# Side-chain complementarity at the surface of a DUF4258 protein

A surface that mixes aromatic rings with charged and polar groups poses a double problem. A binder has to cover the nonpolar parts without depriving their polar neighbours of the hydrogen bonds that water would supply. The site examined here, on a DUF4258 domain-containing protein from Rhodospirillaceae, was of this kind, and the starting design was an 86-residue helical minibinder.

Target sequence: MARRNVPTPIFPAHTKRLHALVSAHDCGFKYTFHALEEMTKADILRNDVEYVLRRATVQKVEQNQFEETWNCVGSDMDERRLEIVVVAYEREIKIKIITAWVRRP

Starting binder sequence: DILNFLRNVKSGGRPSAIELLSVVREAIEKYKNKEIQISSAEEDEIIEILKEMVEKYKNSKDPEDKELAKAYMIAYKKLWEAMISQ

Here is the predicted structure of the unmutated complex.
Amino acid sequence: MARRNVPTPIFPAHTKRLHALVSAHDCGFKYTFHALEEMTKADILRNDVEYVLRRATVQKVEQNQFEETWNCVGSDMDERRLEIVVVAYEREIKIKIITAWVRRP
Amino acid sequence: DILNFLRNVKSGGRPSAIELLSVVREAIEKYKNKEIQISSAEEDEIIEILKEMVEKYKNSKDPEDKELAKAYMIAYKKLWEAMISQ
């Protein structure tokens, strides 16, 4: 099978963990108010976010004193390129959506 | 309530670490038991104030301020975990 047009993930371990978390039946998503505001501006639905996260690559990992954030990049069902900033938790399978936007072509 | 308590802290109030963590524990209990409701906007405000208070005290040379910074970090982690469990 040809592997054309598949970008190499910058953070393959985090990408693998993301997909494991979002593929679980019990994966819960928590949206911040800021994320919901940004999603409204861009007409991004919660279903768009969940679809993208199942297929995204983690392209940035930032650590601060409060949390580690992952920037997850992928295409939605309408082929828009989305970037979604998340925090993942090790206890319950939960992903917090910090923000999301449509990437420029 | 927890939001009014934290707004007072942002305005210059300086509770002890014990007082802060007691207020937080009570708020988490009420929040988990549905005795209070906190909107997404209020959750964001609570979290932002807690982060600001950690930043305010963490670099101080005063040992009491360092203790407060640790207490605000604990408060942040506990409230955050409660919020994501909903």

All structures and binding effects described here came from computation rather than experiment. A script chose the mutations, and each candidate was built from and compared with the best design so far, called the reference.

At the start, binder helix 3 ran from the target's K30 and F33 to its Q65–E67 loop. Helix 4 met the same loop and continued over the target's strand residues Y89, K94 and K96.

## The target's strands and adjoining loops

The first candidate combined D44N, M73L and M83F. In helix 3, D44 had packed on the target's T32 and F33 and hydrogen-bonded to the backbone of F33 and H34. In helix 4, M73 had lain against target Q65 and F66, while M83 grazed K30. The predicted effect on binding was favorable, and the candidate became the reference. N44 retained only the packing on F33, L73 only that on F66, and F83 stayed marginal. Binder W80 gained packing on target K30 and T32 but lost its hydrogen bond to Y89, and binder S40 and A41 drew away from F33. These mixed changes did not explain the gain.

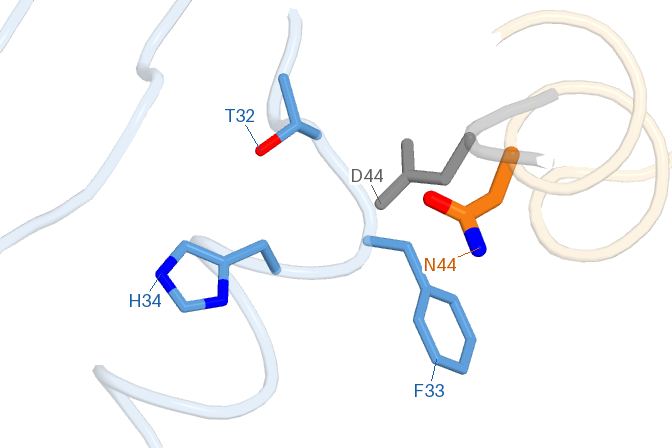
D44N beside target T32, F33 and H34, with the old side chain in gray, the new one in orange and target residues in blue. In every panel, a dashed line is a polar contact in that particular model; the text follows the consensus of the predictions, so the two can differ.

W80L was tried alone, replacing the helix 4 tryptophan that covered target K30, T32 and K96. Predicted binding deteriorated, and the reference stood. Leucine only skimmed Y89 and K96, while binder I84 exchanged its packing on K94 and K96 for contact with E92 and a backbone hydrogen bond to K94. A new salt bridge from binder K51 to target E67 did not compensate. The short, branched leucine probably lacked the reach to cover this surface.

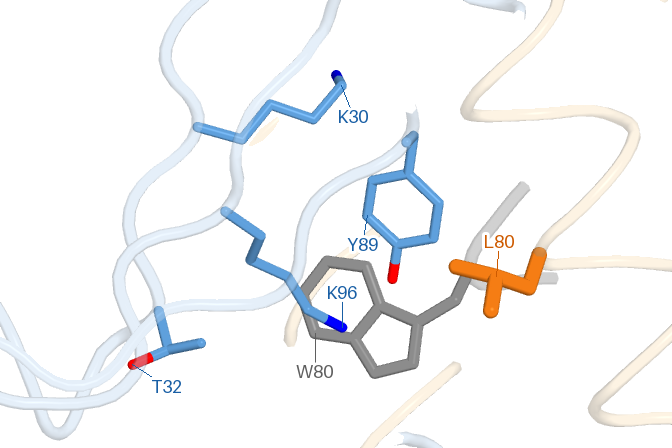
W80L with target K30, T32, Y89 and K96.

The next candidate joined W80L to A41L and I84A. Binder A41 had lain at the fringe of target F33, whereas I84 had packed on K30, Y89, K94 and K96, beside the patch covered by W80. Relative to the reference, it was predicted to bind far worse, and no reliable complex emerged. Shrinking both helix 4 side chains plausibly removed too much nonpolar contact, although A41L could not be excluded.

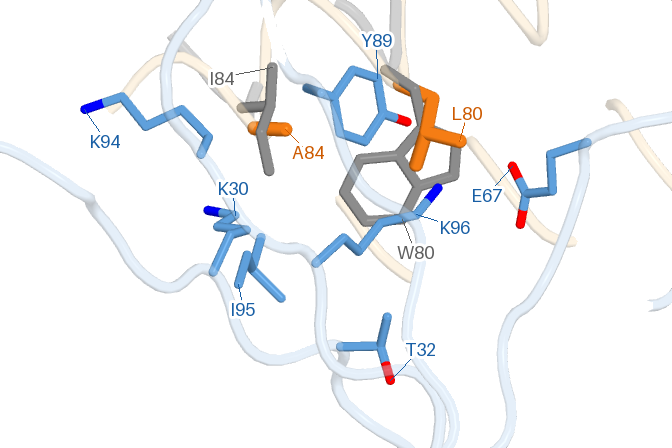
I84A and W80L, superimposed on the earlier pose, near target K30, T32, Y89, K94 and K96.

Y76R, W80L and F83K all fell in helix 4. Y76 had packed on target F66 and hydrogen-bonded to E67, W80 had covered K30, T32 and K96, and F83 had brushed K30. The computed verdict was strongly unfavorable, with the binder's placement left uncertain. Beyond the known cost of W80L, the loss of aromatic rings and the addition of positive charge near the target's lysines may have contributed.

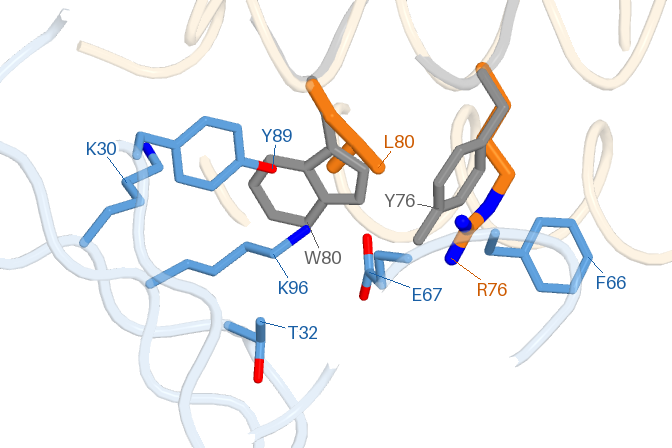
W80L and Y76R, overlaid on the earlier pose, with target K30, T32, F66, E67, Y89 and K96.

Another candidate carried E43P, L73I and I84V. These replaced the binder's salt-bridge partner for target K30, the leucine on F66, and the isoleucine among K30, Y89, K94 and K96. Modelled binding deteriorated sharply, and no dependable arrangement was found. Proline was a natural suspect, since it both removes the charge and disrupts helical hydrogen bonding, but its effect was not isolated.

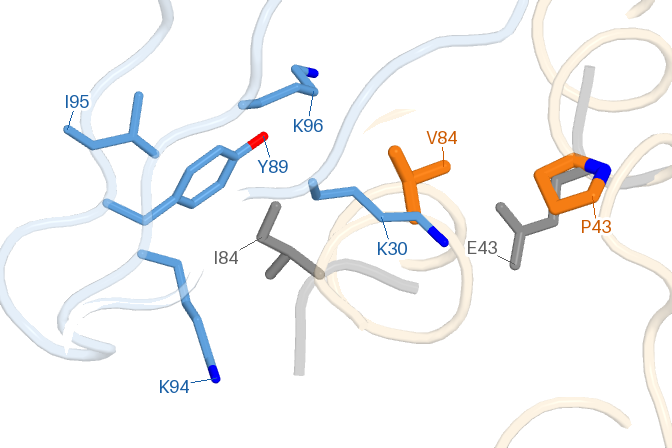
I84V and E43P, placed on the earlier pose, with target K30, Y89, K94, I95 and K96.

I84V also appeared with E55K and S85R. Besides the strand contacts of I84, this involved the hydrogen bond from binder E55 to target Q65 and the faint contact of S85 with target E92. The candidate was expected to bind far worse than the reference and had no well-defined binding mode. Extra positive charge may have suited the lysine-bearing site poorly, though there were no contacts from which to judge.

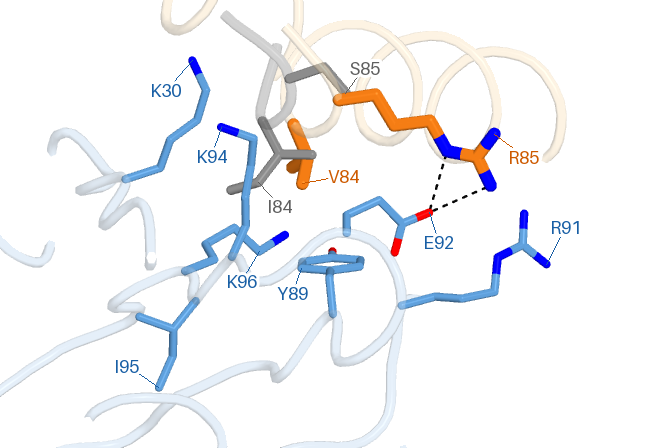
I84V and S85R near target K30, Y89, R91, E92, K94 and K96.

## The target's Y31–F33 segment

S40D, A41W, E67K and W80M were introduced together. Binder S40 and A41 had scarcely reached target F33, the binder's own E67 had no persistent contact, and W80 had rested on K30, T32 and K96. The prediction was favorable, and all four mutations passed into the reference. D40 formed a salt bridge with target K30, W41 packed on F33, and M80 settled on Y89, while K67 stayed out of contact. Binder N44 gained a hydrogen bond to the Y31 backbone, Y76 gained one to K96, and I84 shifted from K96 to E92. Aromatic cover for F33 and a flexible, unbranched residue at 80 may both have helped, but the credit could not be divided.

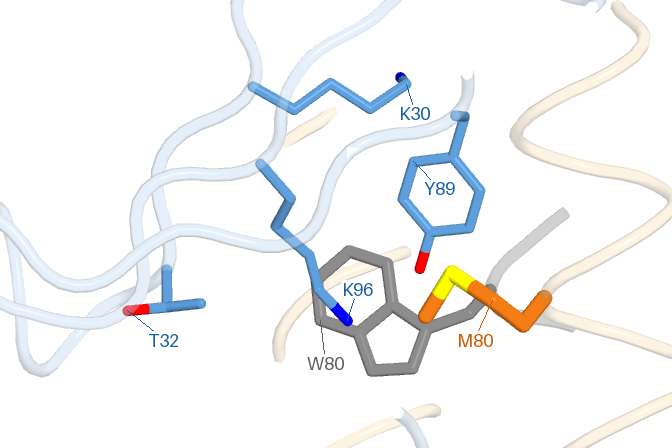
W80M with target K30, T32, Y89 and K96.

N44E, E55D and M80F then altered the binder residues that had, respectively, engaged the target's Y31 backbone and F33, hydrogen-bonded to Q65, and packed on Y89. Predicted binding deteriorated greatly. D55 kept its hydrogen bond and F80 packed on Y89 and K96, but E44 lay on T32 and F33 without bonding to Y31. The Y76 bond to target K96 and the I84 contact with K30 also disappeared. Unlike asparagine, a charged glutamate cannot donate a side-chain hydrogen bond, and the rigid ring at 80 may have displaced its neighbours.

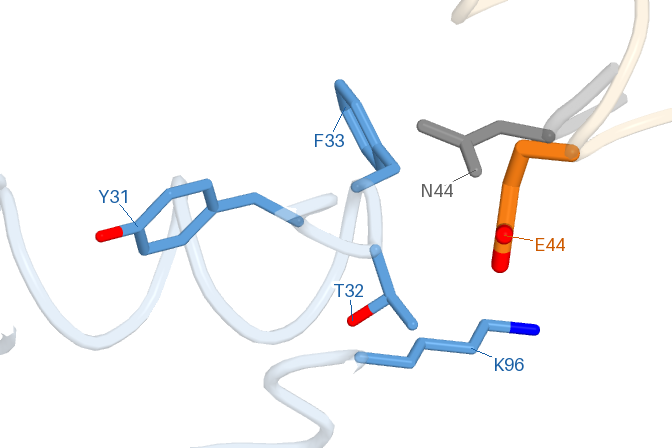
N44E with target Y31, T32, F33 and K96.

## The target's Q65–E67 loop and the supporting helices

In the candidate bearing K51N, K58E, K77R and F83L, only K51 had been a firm contact, packing on target F66. Binder K58 and K77 had skirted the same loop, and F83 had skirted K30 and K94. Relative to the reference, much weaker binding was predicted, with no trustworthy pose. Asparagine lacks the long hydrocarbon stem that lysine can lay against a ring, which offered one possible explanation.

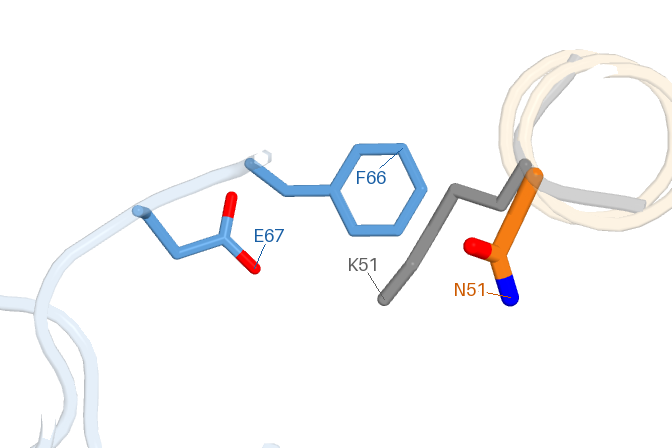
K51N, superimposed on the earlier pose, beside target F66 and E67.

I28V shortened a residue in binder helix 2 that had no lasting contact with the target. The computed effect was neutral, and the reference was retained. Valine likewise stayed clear of the target, and the fold apparently tolerated the missing methyl group.

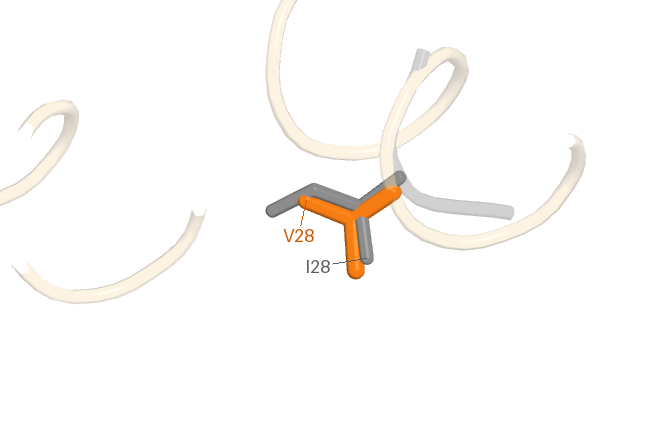
I28V, with no target residue near enough to be drawn.

E43A, E55N, Y76W and F83M followed. Binder E43 had paired with target K30, E55 had bonded to Q65, and F83 had been peripheral. Y76 had packed on F66 while hydrogen-bonding to target E67 and K96. Predicted binding fell steeply, and the binder could not be placed with confidence. Loss of the salt bridge, together with the tyrosine hydroxyl that tied loop to strand, was a plausible but unseparated cause.

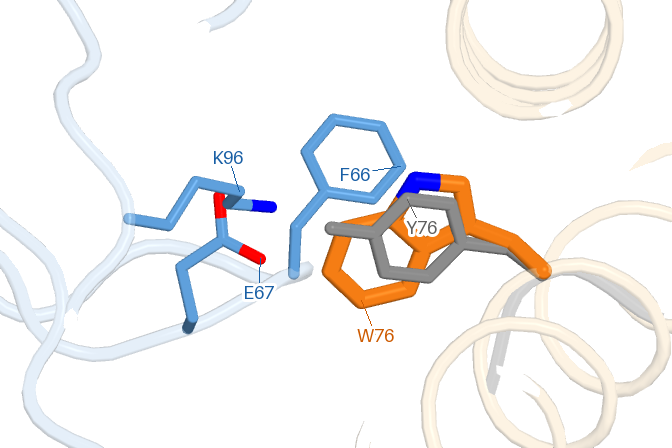
Y76W, overlaid on the earlier pose, with target F66, E67 and K96.

K58Q changed a single helix 3 residue that had made only glancing contact with target Q65. This candidate was predicted to bind better than the reference and replaced it. Q58 hydrogen-bonded to Q65 as binder E55 ceased to do so. Binder L73 now packed on Q65, and K77 bonded to its backbone. A neutral amide, able both to donate and to accept, seemed to seat the loop more closely against both helices.

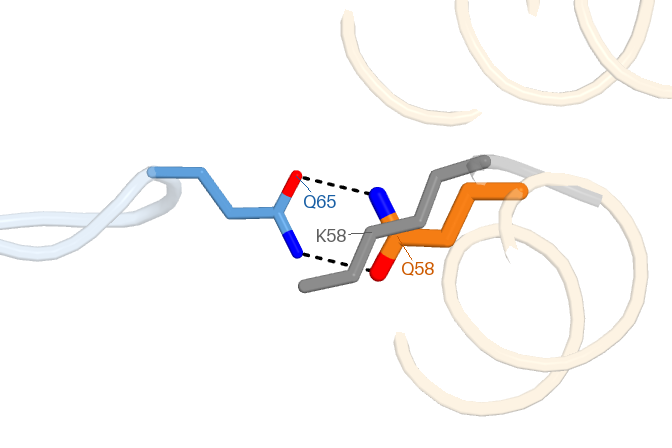
K58Q beside target Q65.

Y72F removed the hydroxyl from a binder helix 4 tyrosine that had not steadily touched the target. Its predicted effect was neutral, so it was not adopted. F72 also remained outside the interface, suggesting that the hydroxyl mattered little.

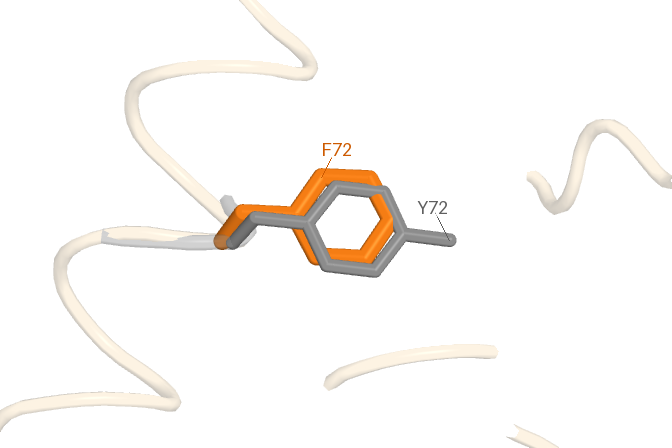
Y72F, with no target residue within drawing distance.

N44Q, K51L and Q58G spanned helix 3. The old residues had engaged the target's Y31 backbone and F33, its F66 ring, and its Q65, respectively. Modelled binding deteriorated severely, leaving no credible complex. Glycine removed the amide facing Q65 and may have loosened the helix, while the longer Q44 may have missed Y31. Their separate costs remained unknown.

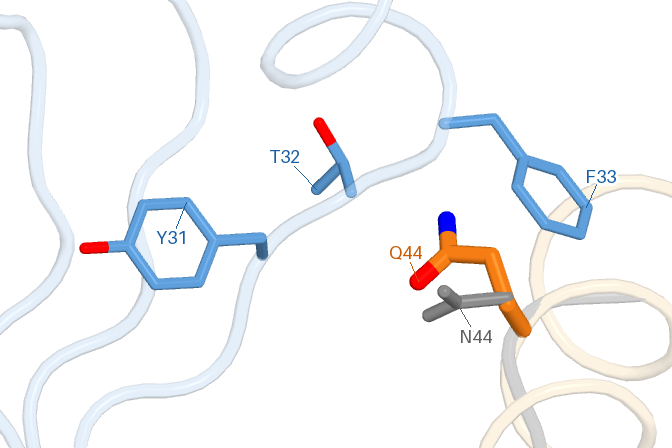
N44Q, placed on the earlier pose, with target Y31, T32 and F33.

## Helix 4 between the target's loop and strands

L50A, E55N and I84V made up another candidate. Binder L50 had no regular target contact, and E55 by then only grazed F66. I84 had packed on target K30, Y89, E92 and K94, with a backbone hydrogen bond to K94. Relative to the reference, binding was predicted to be better, and all three were carried forward. A50 stayed out of contact, N55 was marginal, and V84 kept everything except the packing on K94. Binder Y76 added packing on target E67 and M80 lay on Y89, although D40 lost its salt bridge to K30. The contacts gave no clear reason for the gain. The result did suggest that I84V and E55N had not by themselves caused the earlier setbacks.

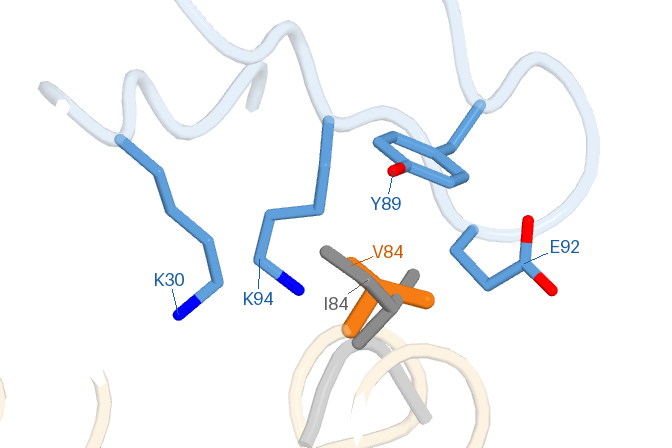
I84V with target K30, Y89, E92 and K94.

Q58K, Y76K and V84K put lysine in place of the binder's partner for target Q65, its tyrosine among F66, E67 and K96, and its valine on K30, Y89 and E92. The predicted effect was heavily unfavorable, and no convincing pose remained. The candidate reversed the beneficial K58Q and probably also suffered from bringing positive charges against the target's lysines.

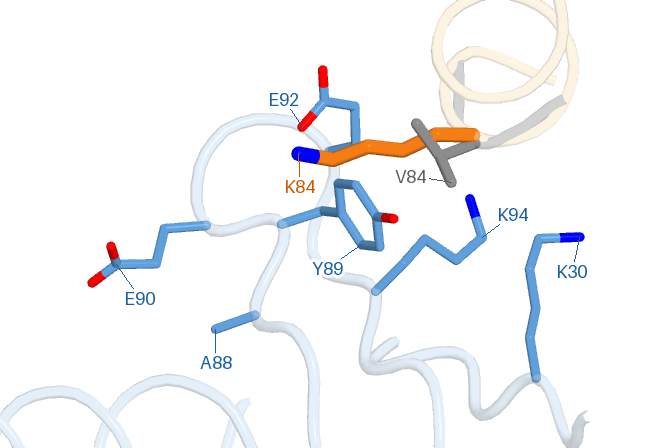
V84K, superimposed on the earlier pose, near target K30, Y89, E92 and K94.

L73A, tried alone, truncated the helix 4 leucine that packed on target Q65 and F66. Computed binding deteriorated greatly, and the mutation was discarded. A73 made no sustained contact, and binder K77 lost its bond to the Q65 backbone. A new hydrogen bond from N55 to Q65 did not make up for this. The leucine evidently supplied a nonpolar support on which the loop's other contacts partly depended.

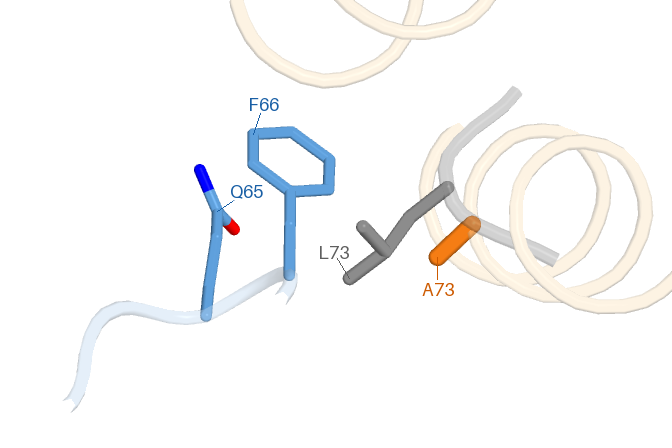
L73A beside target Q65 and F66.

## The interface as a whole

The best design overall was the candidate that introduced L50A, E55N and I84V. It also inherited S40D, A41W, D44N, K58Q, E67K, M73L, W80M and M83F. It was predicted to bind far better than the starting design, through a confidently modelled interface.

Final binder sequence: DILNFLRNVKSGGRPSAIELLSVVREAIEKYKNKEIQISDWEENEIIEIAKEMVNKYQNSKDPEDKKLAKAYLIAYKKLMEAFVSQ

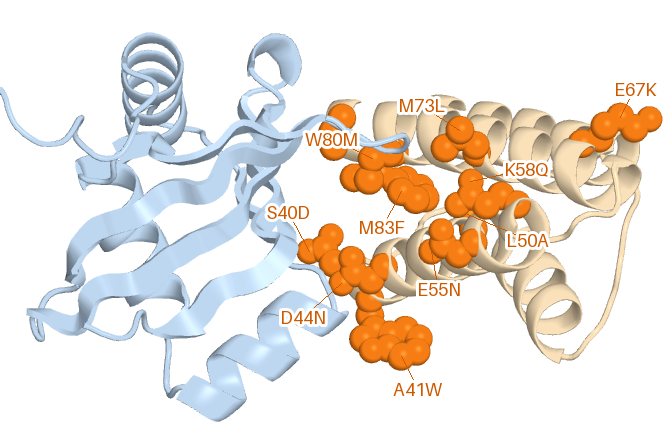
The final complex, with the target in pale blue, the binder in pale orange and side chains that differ from the start as orange spheres.

The predictions favored close cover of three target patches. At the Q65–E67 loop, single mutations supported a substantial hydrophobic side chain at binder position 73 and a neutral amide at 58. Binder K51, V54, Y76 and K77 surrounded target F66, with the Y76 hydroxyl linking target E67 and K96. At target F33, the favored arrangement had an aromatic W41, packing from binder E48, an N44 amide reaching the Y31 backbone, and an acidic E43 paired with K30. On the strands around Y89, it had a long nonpolar residue at binder position 80 and a branched hydrophobic one at 84. These last two patches were judged mostly from combined mutations.

The predictions argued most directly against alanine at binder position 73 and leucine at 80. Less certainly, they disfavored new positive charges facing the target's lysines, loss of the tyrosine at 76, and proline or glycine in helix 3. Conservative changes at binder positions 28 and 72, outside the interface, offered no predicted advantage.